Student: A tryptophan sits on a strand at this site, in the putative arsenical resistance operon repressor ArsR2 from Halalkalicoccus. Our starting point is an 86-residue minibinder.

Target: MNGTNRLQENAGSTTGEEGACCTPARRPDATAVETDVRLLSTLANETRYEALLVLADSEEELCACEIEGALPVSQSAISQALSALYAAGLVERRKDGRWRYYRTSERARTLLATLDAVREDRR

Starting binder: MSELERAIREMLREARELGRIIRENADMPGADEAMAEYLRLISVLYRALRTESRDIEAAQRDYREAKEIKREVEALVREIRRRRRR

Computed backbone of the complex, before any changes:
């Protein structure tokens, strides 16, 4: 009968736990989790991440050929990396004649800035 | 930013302008050769950037090599423009 202590049930004082009852907690639904995992998995590849960094370092959009020159990997590896980055919404592309140009998306710039912010040296 | 890194990045900007001209004239005789030399220039410049913090002397050698390649790209671009002018 007393096992349901009112304090435990309300999780009160809080505002820690009781205050949370007044403002609903936000968390992503299952679709957003799947999307986020896919996005992070795309970045968890050295060639894709380095290609993204080359683009982010540039003040101008770059053609695929310039990215191929910038990295010591095969042309097909760069093509696959750019396709994966595009599919994940991390780069934008446009075609001008026979040339494709790439730039970072706003999503990518936000993620890169966050990584810069959380990167720490042990000191 | 080091003086060498600044110089490499300035040459990258100059090289990209040459690349733009080559792409705009991709239909001309000599454009394929100019593009190949341009891509070699880009590759050497990015190698210099990757190397600069670890081995500044190797990066300086790469920078000097890039200067020579850039002169060749410039000569190829001038010839393309000359032929297009008639």
């Amino acid at each position: 009968m007393n096992g349901t202590n009112r304090l435990q049930e309300n999780a009160g004082s809080t505002t820690g736990e009781e205050g949370a009852c007044c403002t609903p907690a936000r968390r992503p639904d299952a679709t957003a989790v799947e999307t986020d995992v896919r996005l992070l998995s795309t970045l968890a590849n050295e060639t894709r991440y380095e290609a993204l960094l080359v683009l982010a370092d540039s003040e101008e959009e770059l053609c695929a050929c310039e990215i191929e020159g910038a990295l010591p990997v095969s042309q097909s590896a760069i093509s696959q990396a750019l396709s994966a980055l595009y599919a994940a919404g991390l780069v934008e592309r446009r075609k001008d004649g026979r040339w494709r140009y790439y730039r970072t998306s706003e999503r990518a710039r936000t993620l890169l800035a966050t990584l810069d912010a959380v990167r720490e040296d042990r000191r | 930013m080091s003086e060498l890194e600044r110089a490499i990045r300035e040459m990258l900007r100059e090289a990209r302008e040459l690349g733009r001209i080559i792409r705009e004239n991709a239909d001309m005789p000599g454009a394929d050769e100019a593009m190949a030399e341009y891509l070699r220039l880009i590759s050497v410049l990015y190698r210099a950037l990757r190397t600069e913090s670890r081995d500044i002397e190797a990066a300086q050698r790469d920078y000097r090599e890039a200067k020579e390649i850039k002169r060749e790209v410039e000569a190829l671009v001038r010839e393309i423009r000359r032929r297009r002018r008639r």

How do they meet?

Tutor: All structures and outcomes here are computed, not measured. The binder's first two helices face the target, covering that tryptophan, W99, its strand neighbour Y101, the helical E66 and A70, and nearby loops.

Student: What does the binder mutation Y38Q, in helix 2, do?

Tutor: It ranks far better and becomes the best design so far. Glutamine keeps tyrosine's hydrogen bond to target E66 without the ring's packing, while binder L39 gains contact with E66. A slimmer neutral donor may let the helix settle more comfortably.

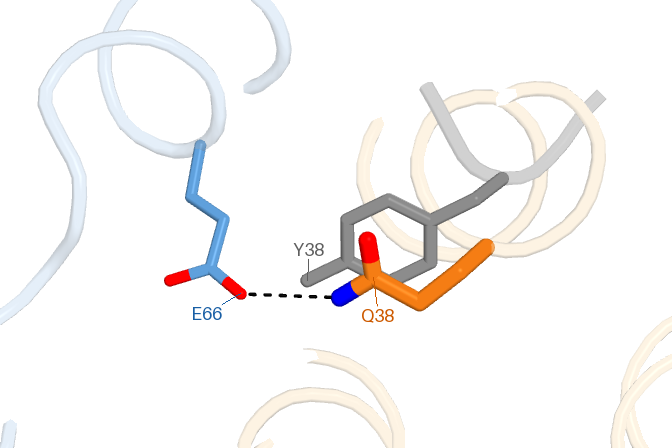
Y38Q beside target E66, with the old side chain gray, the new one orange and target residues blue. In every panel, a dashed line is a polar contact in that particular model; the text goes by what most predictions agree on, which may be fewer bonds.

Student: And R23L, in helix 1?

Tutor: It is expected to be a far weaker binder. Arginine forms a salt bridge with target E66, hydrogen-bonds to Y101 and lies against C63, W99 and Y101. Leucine can make neither polar interaction, which may explain why the variant has no reliable placement.

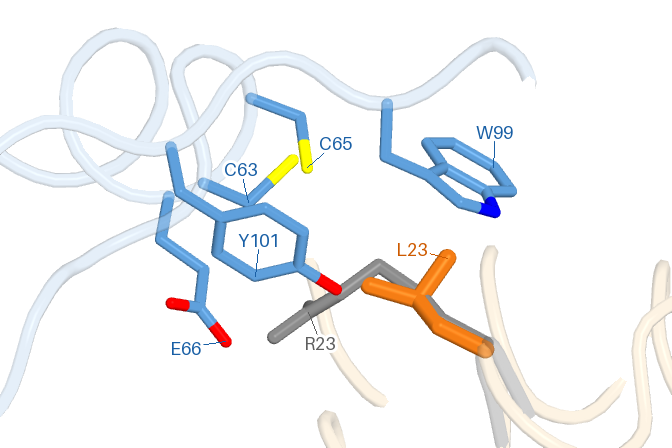
R23L overlaid on the earlier pose, with target C63, C65, E66, W99 and Y101.

Student: What about I42L, in helix 2?

Tutor: That ranks worse. Isoleucine grazes target E66, G69 and A70, whereas leucine leans on E66. Moving the branch point may suit this shallow helical surface less well.

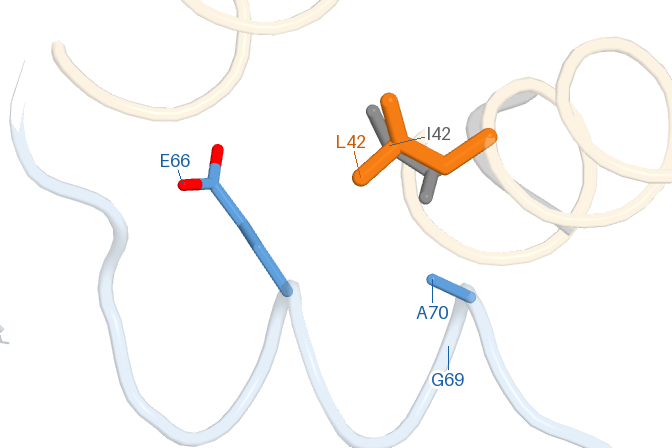
I42L with target E66, G69 and A70.

Student: How does Y46I fare, a turn further along?

Tutor: It underperforms badly in silico, with no dependable binding arrangement. Tyrosine rests on target V54 and A70, and the shorter isoleucine probably cannot span that nonpolar patch.

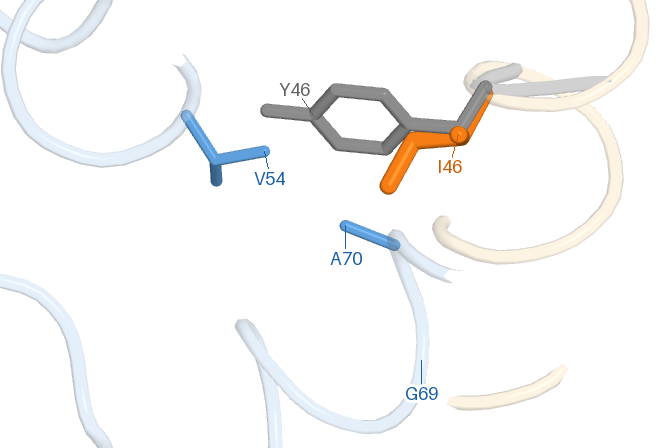
Y46I overlaid on the earlier pose, with target V54, G69 and A70.

Student: What happens with R20E, in helix 1?

Tutor: The result is a much poorer predicted binder. Arginine's salt bridge with target E60 disappears, and glutamate only brushes Y101. A negative charge beside this acidic loop is probably repelled.

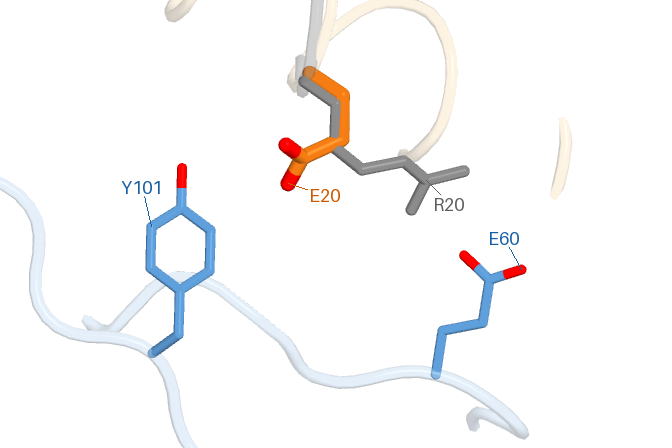
R20E with target E60 and Y101.

Student: And S43N, in helix 2?

Tutor: It ranks lower. Serine hardly reaches target G69, while asparagine hydrogen-bonds to its backbone, but binder R50 loses its packing against target P72. The new bond may come at the cost of the neighbouring fit.

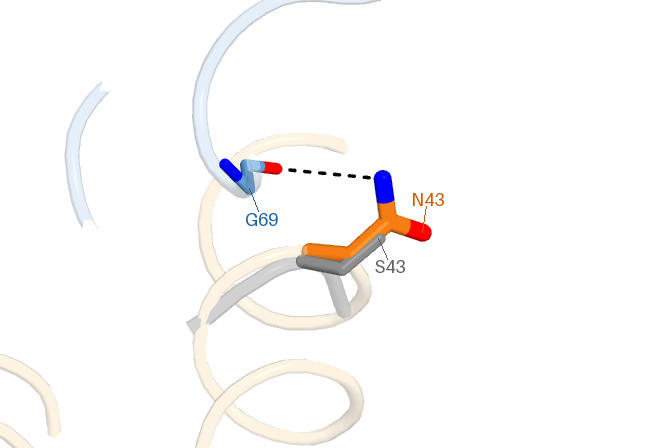
S43N with target G69.

Student: What does R16F do in helix 1?

Tutor: It is expected to be a much stronger binder, so the best design so far now carries Y38Q/R16F. Both side chains lie against target S58 and L62, but a rigid nonpolar ring plausibly covers that leucine better. Binder Y46 also gains a hydrogen bond to target D57.

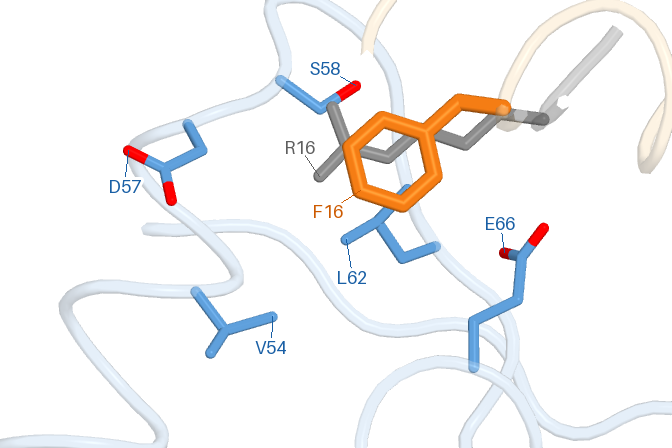
R16F with target V54, D57, S58, L62 and E66.

Student: How about E24K, also in helix 1?

Tutor: The ranking is essentially unchanged, so it is not kept. Neither side chain makes lasting contact with the target, which probably explains why reversing the charge matters so little.

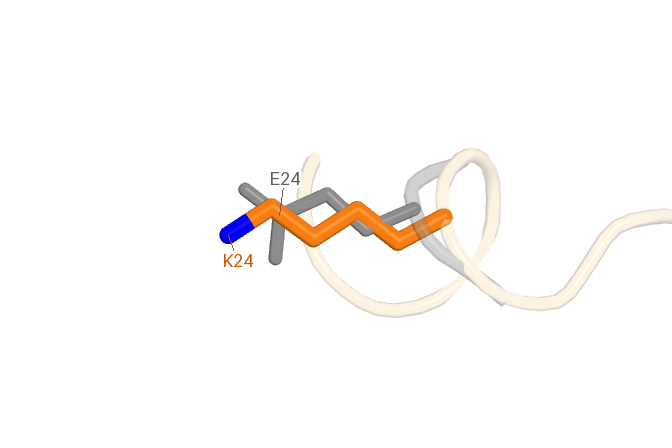
E24K, with no target residue close enough to draw.

Student: And R81D, in helix 3?

Tutor: It performs about equally in silico. Both arginine and aspartate sit away from the interface.

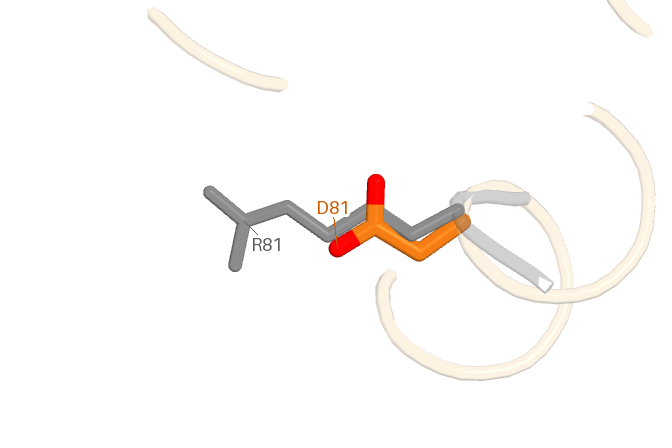
R81D, with no target residue within drawing range.

Student: What comes of M35N, in helix 2?

Tutor: It ranks far lower. Methionine rests against target W99, while asparagine finds no stable partner. Binder R23 also loses its hydrogen bond and packing with Y101, coming to lie against E66. The flexible nonpolar methionine seems both to cover the tryptophan and to help position that arginine.

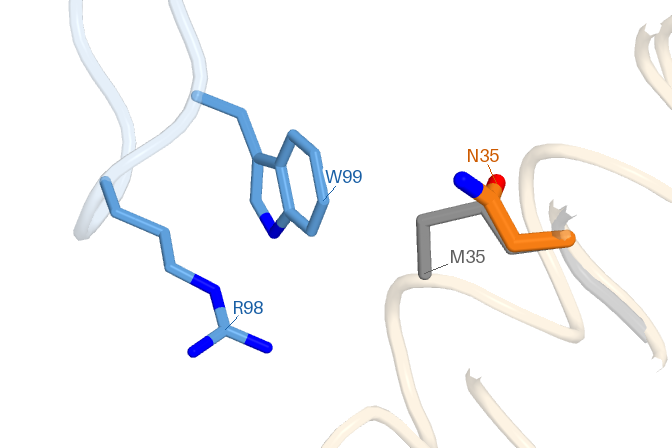
M35N with target R98 and W99.

Student: What about Q60E, in the binder's helix 3?

Tutor: Predicted binding stays about level. Neither residue engages the target. Binder R20 forms a salt bridge with the target's own E60 in this model, without an evident benefit.

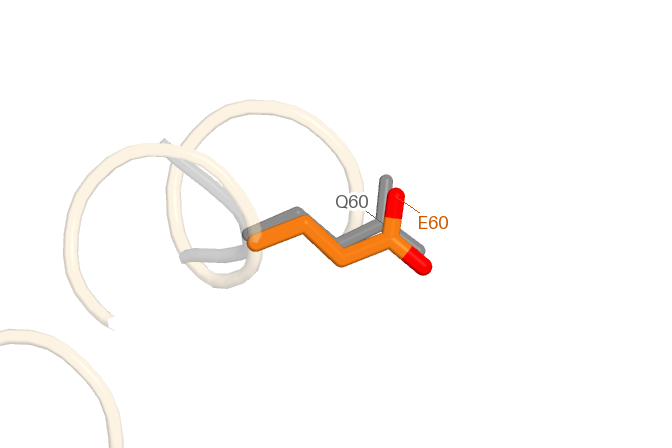
Binder Q60E, with no target residue near enough to show.

Student: And R85A, near that helix's end?

Tutor: It ranks about the same. Arginine has no persistent target contact to lose, and alanine adds none.

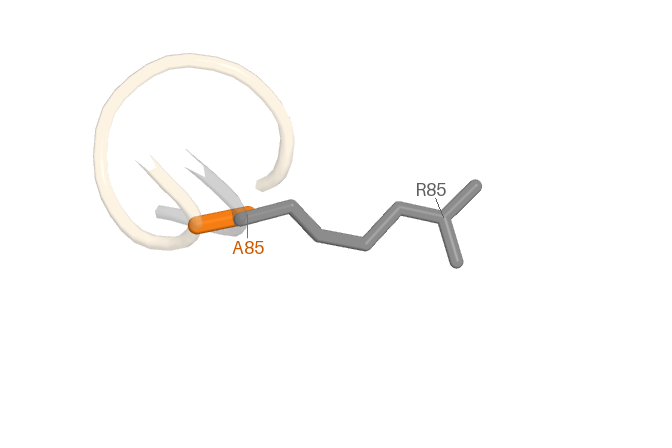
R85A, with no target residue in drawing range.

Student: How does A26H fare, in the loop after helix 1?

Tutor: It makes little difference to the ranking. Alanine skims target R98 and W99, and histidine settles against W99. Extra contact at this edge apparently adds little.

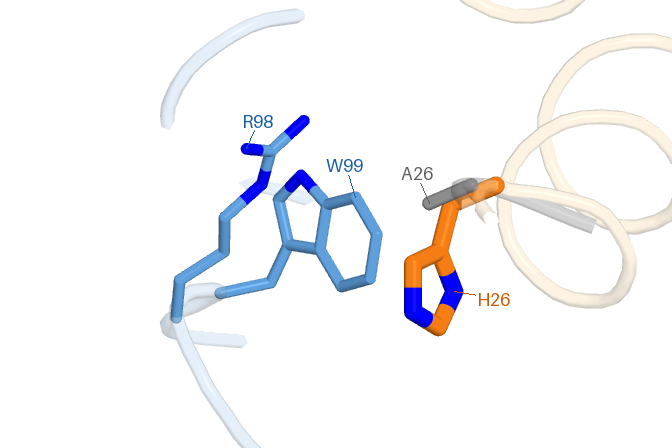
A26H with target R98 and W99.

Student: What does Q38K do?

Tutor: It is a far poorer predicted binder. Glutamine hydrogen-bonds to target E66, while the lysine variant cannot be placed with confidence. Lysine might seem a natural partner for glutamate, but binder R23 already pairs with E66, and another positive charge may crowd it. Neutral tyrosine and glutamine both avoid that problem.

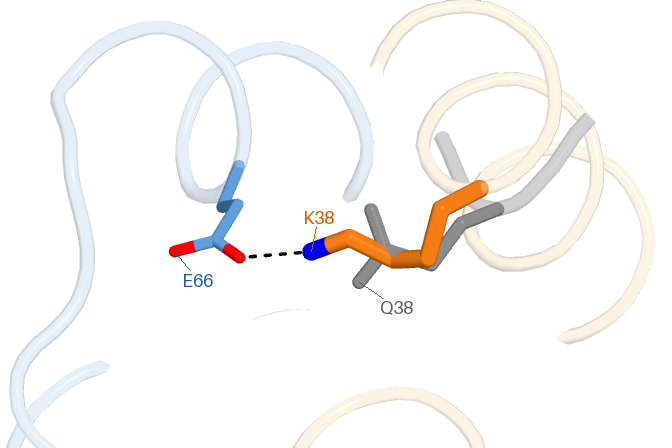
Q38K with target E66.

Student: And A26G?

Tutor: The ranking hardly moves. Glycine keeps only a faint contact with target R98, giving up W99, and binder F16 gains contact with E66. With histidine also neutral, this loop position looks tolerant of size.

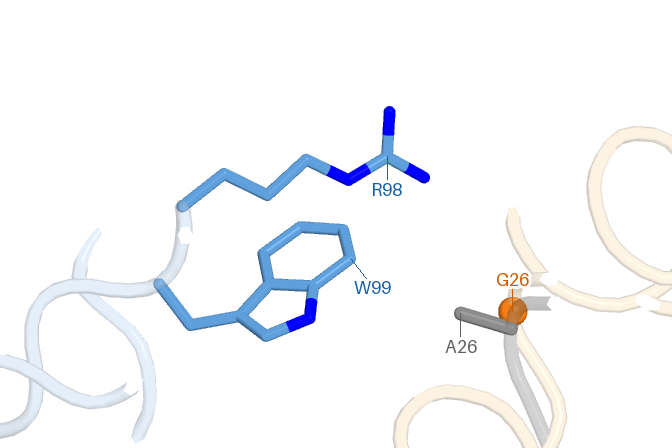
A26G with target R98 and W99.

Student: What happens with R23K?

Tutor: It underperforms the best design so far in silico. Lysine retains the salt bridge to target E66 and the packing on W99 and Y101, but loses C63 and the hydrogen bond to Y101. It bonds to the E61 backbone, and binder R20 pairs with target E60, yet binder Q38 loses its bond to E66. Charge seems to preserve the pose, while arginine's broad, flat tip supports the surrounding network better.

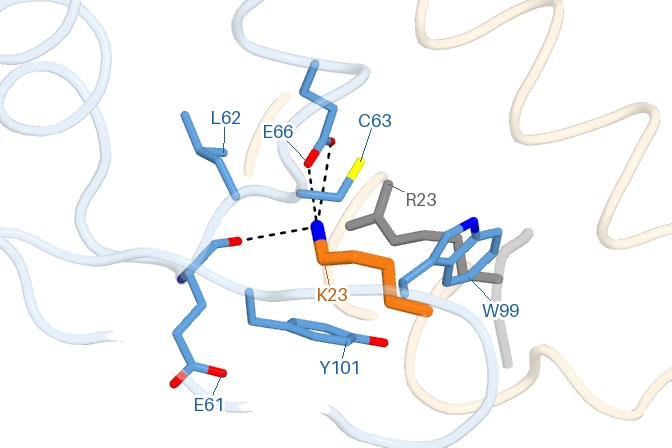
R23K with target E61, L62, C63, E66, W99 and Y101.

Student: How about F16L?

Tutor: It is expected to be a weaker binder. Leucine keeps target L62 but trades S58 for E66. Elsewhere, binder D32 loses its salt bridge to target R98, binder I42 its packing on A70, and binder Y46 its bond to D57. Since phenylalanine outranks both arginine and leucine, ring shape probably matters as well as nonpolar character.

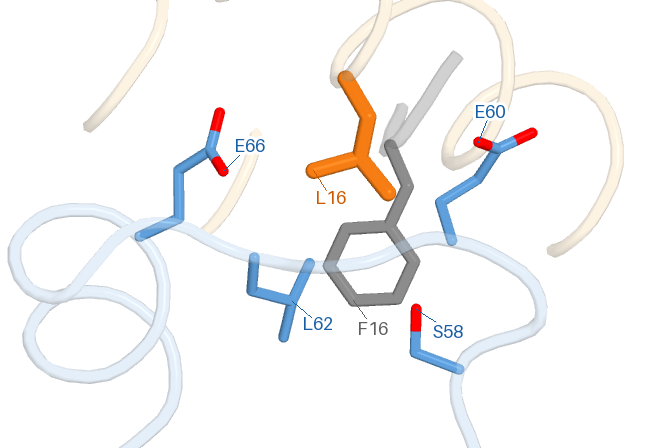
F16L with target S58, E60, L62 and E66.

Student: And R23Y?

Tutor: That ranks far worse, and no convincing bound arrangement emerges. Tyrosine could in principle lie against target W99 and Y101, but it cannot replace arginine's salt bridge to E66. Together with leucine and lysine, it suggests that positive charge is central here.

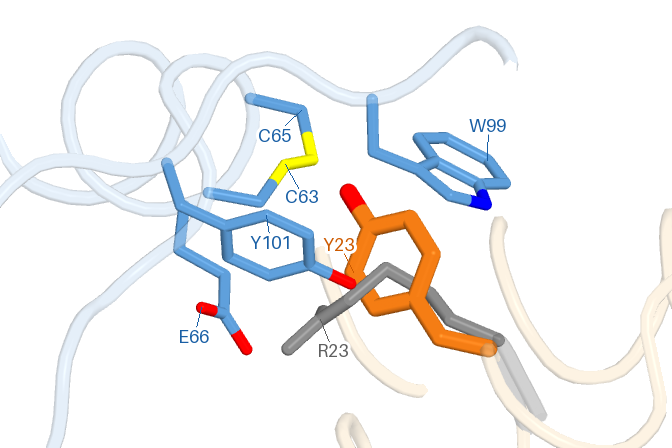
R23Y overlaid on the earlier pose, with target C63, C65, E66, W99 and Y101.

Student: Which design comes out best overall?

Tutor: The one carrying Y38Q/R16F. It ranks far better than the start, with a confidently predicted interface.

Final binder: MSELERAIREMLREAFELGRIIRENADMPGADEAMAEQLRLISVLYRALRTESRDIEAAQRDYREAKEIKREVEALVREIRRRRRR

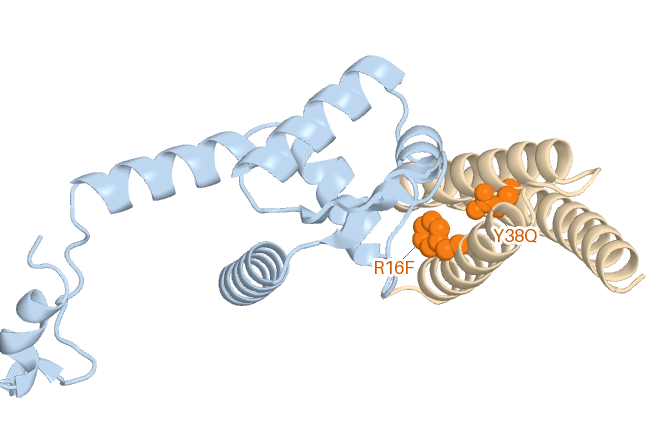
The final complex, with the target pale blue, the binder pale orange and side chains that differ from the start as orange spheres.

Student: So what does this target want from a binder?

Tutor: The predictions favor a polar network around target E66: arginine at binder position 23, which also reaches W99 and Y101, and a slim neutral donor, glutamine, at 38. Around it they favor well-fitted nonpolar surfaces: phenylalanine at 16 against target L62, methionine at 35 against W99, isoleucine at 42 against A70, and tyrosine at 46 across V54 and A70. Arginine at 20 suits the acidic loop bearing target E60.

Binder R9, D32, L39 and R50 also contact the target, at D57, R98, C65/E66 and A70/P72 respectively, though their importance is untested. Binder positions 24, 26, 60, 81 and 85 tolerate the mutations tried.

The predictions argue against losing the charge at 23, placing an acid at 20 or lysine at 38, swapping serine for asparagine at 43, and shortening the side chains at 16, 35 and 46 that cover the target's nonpolar patches.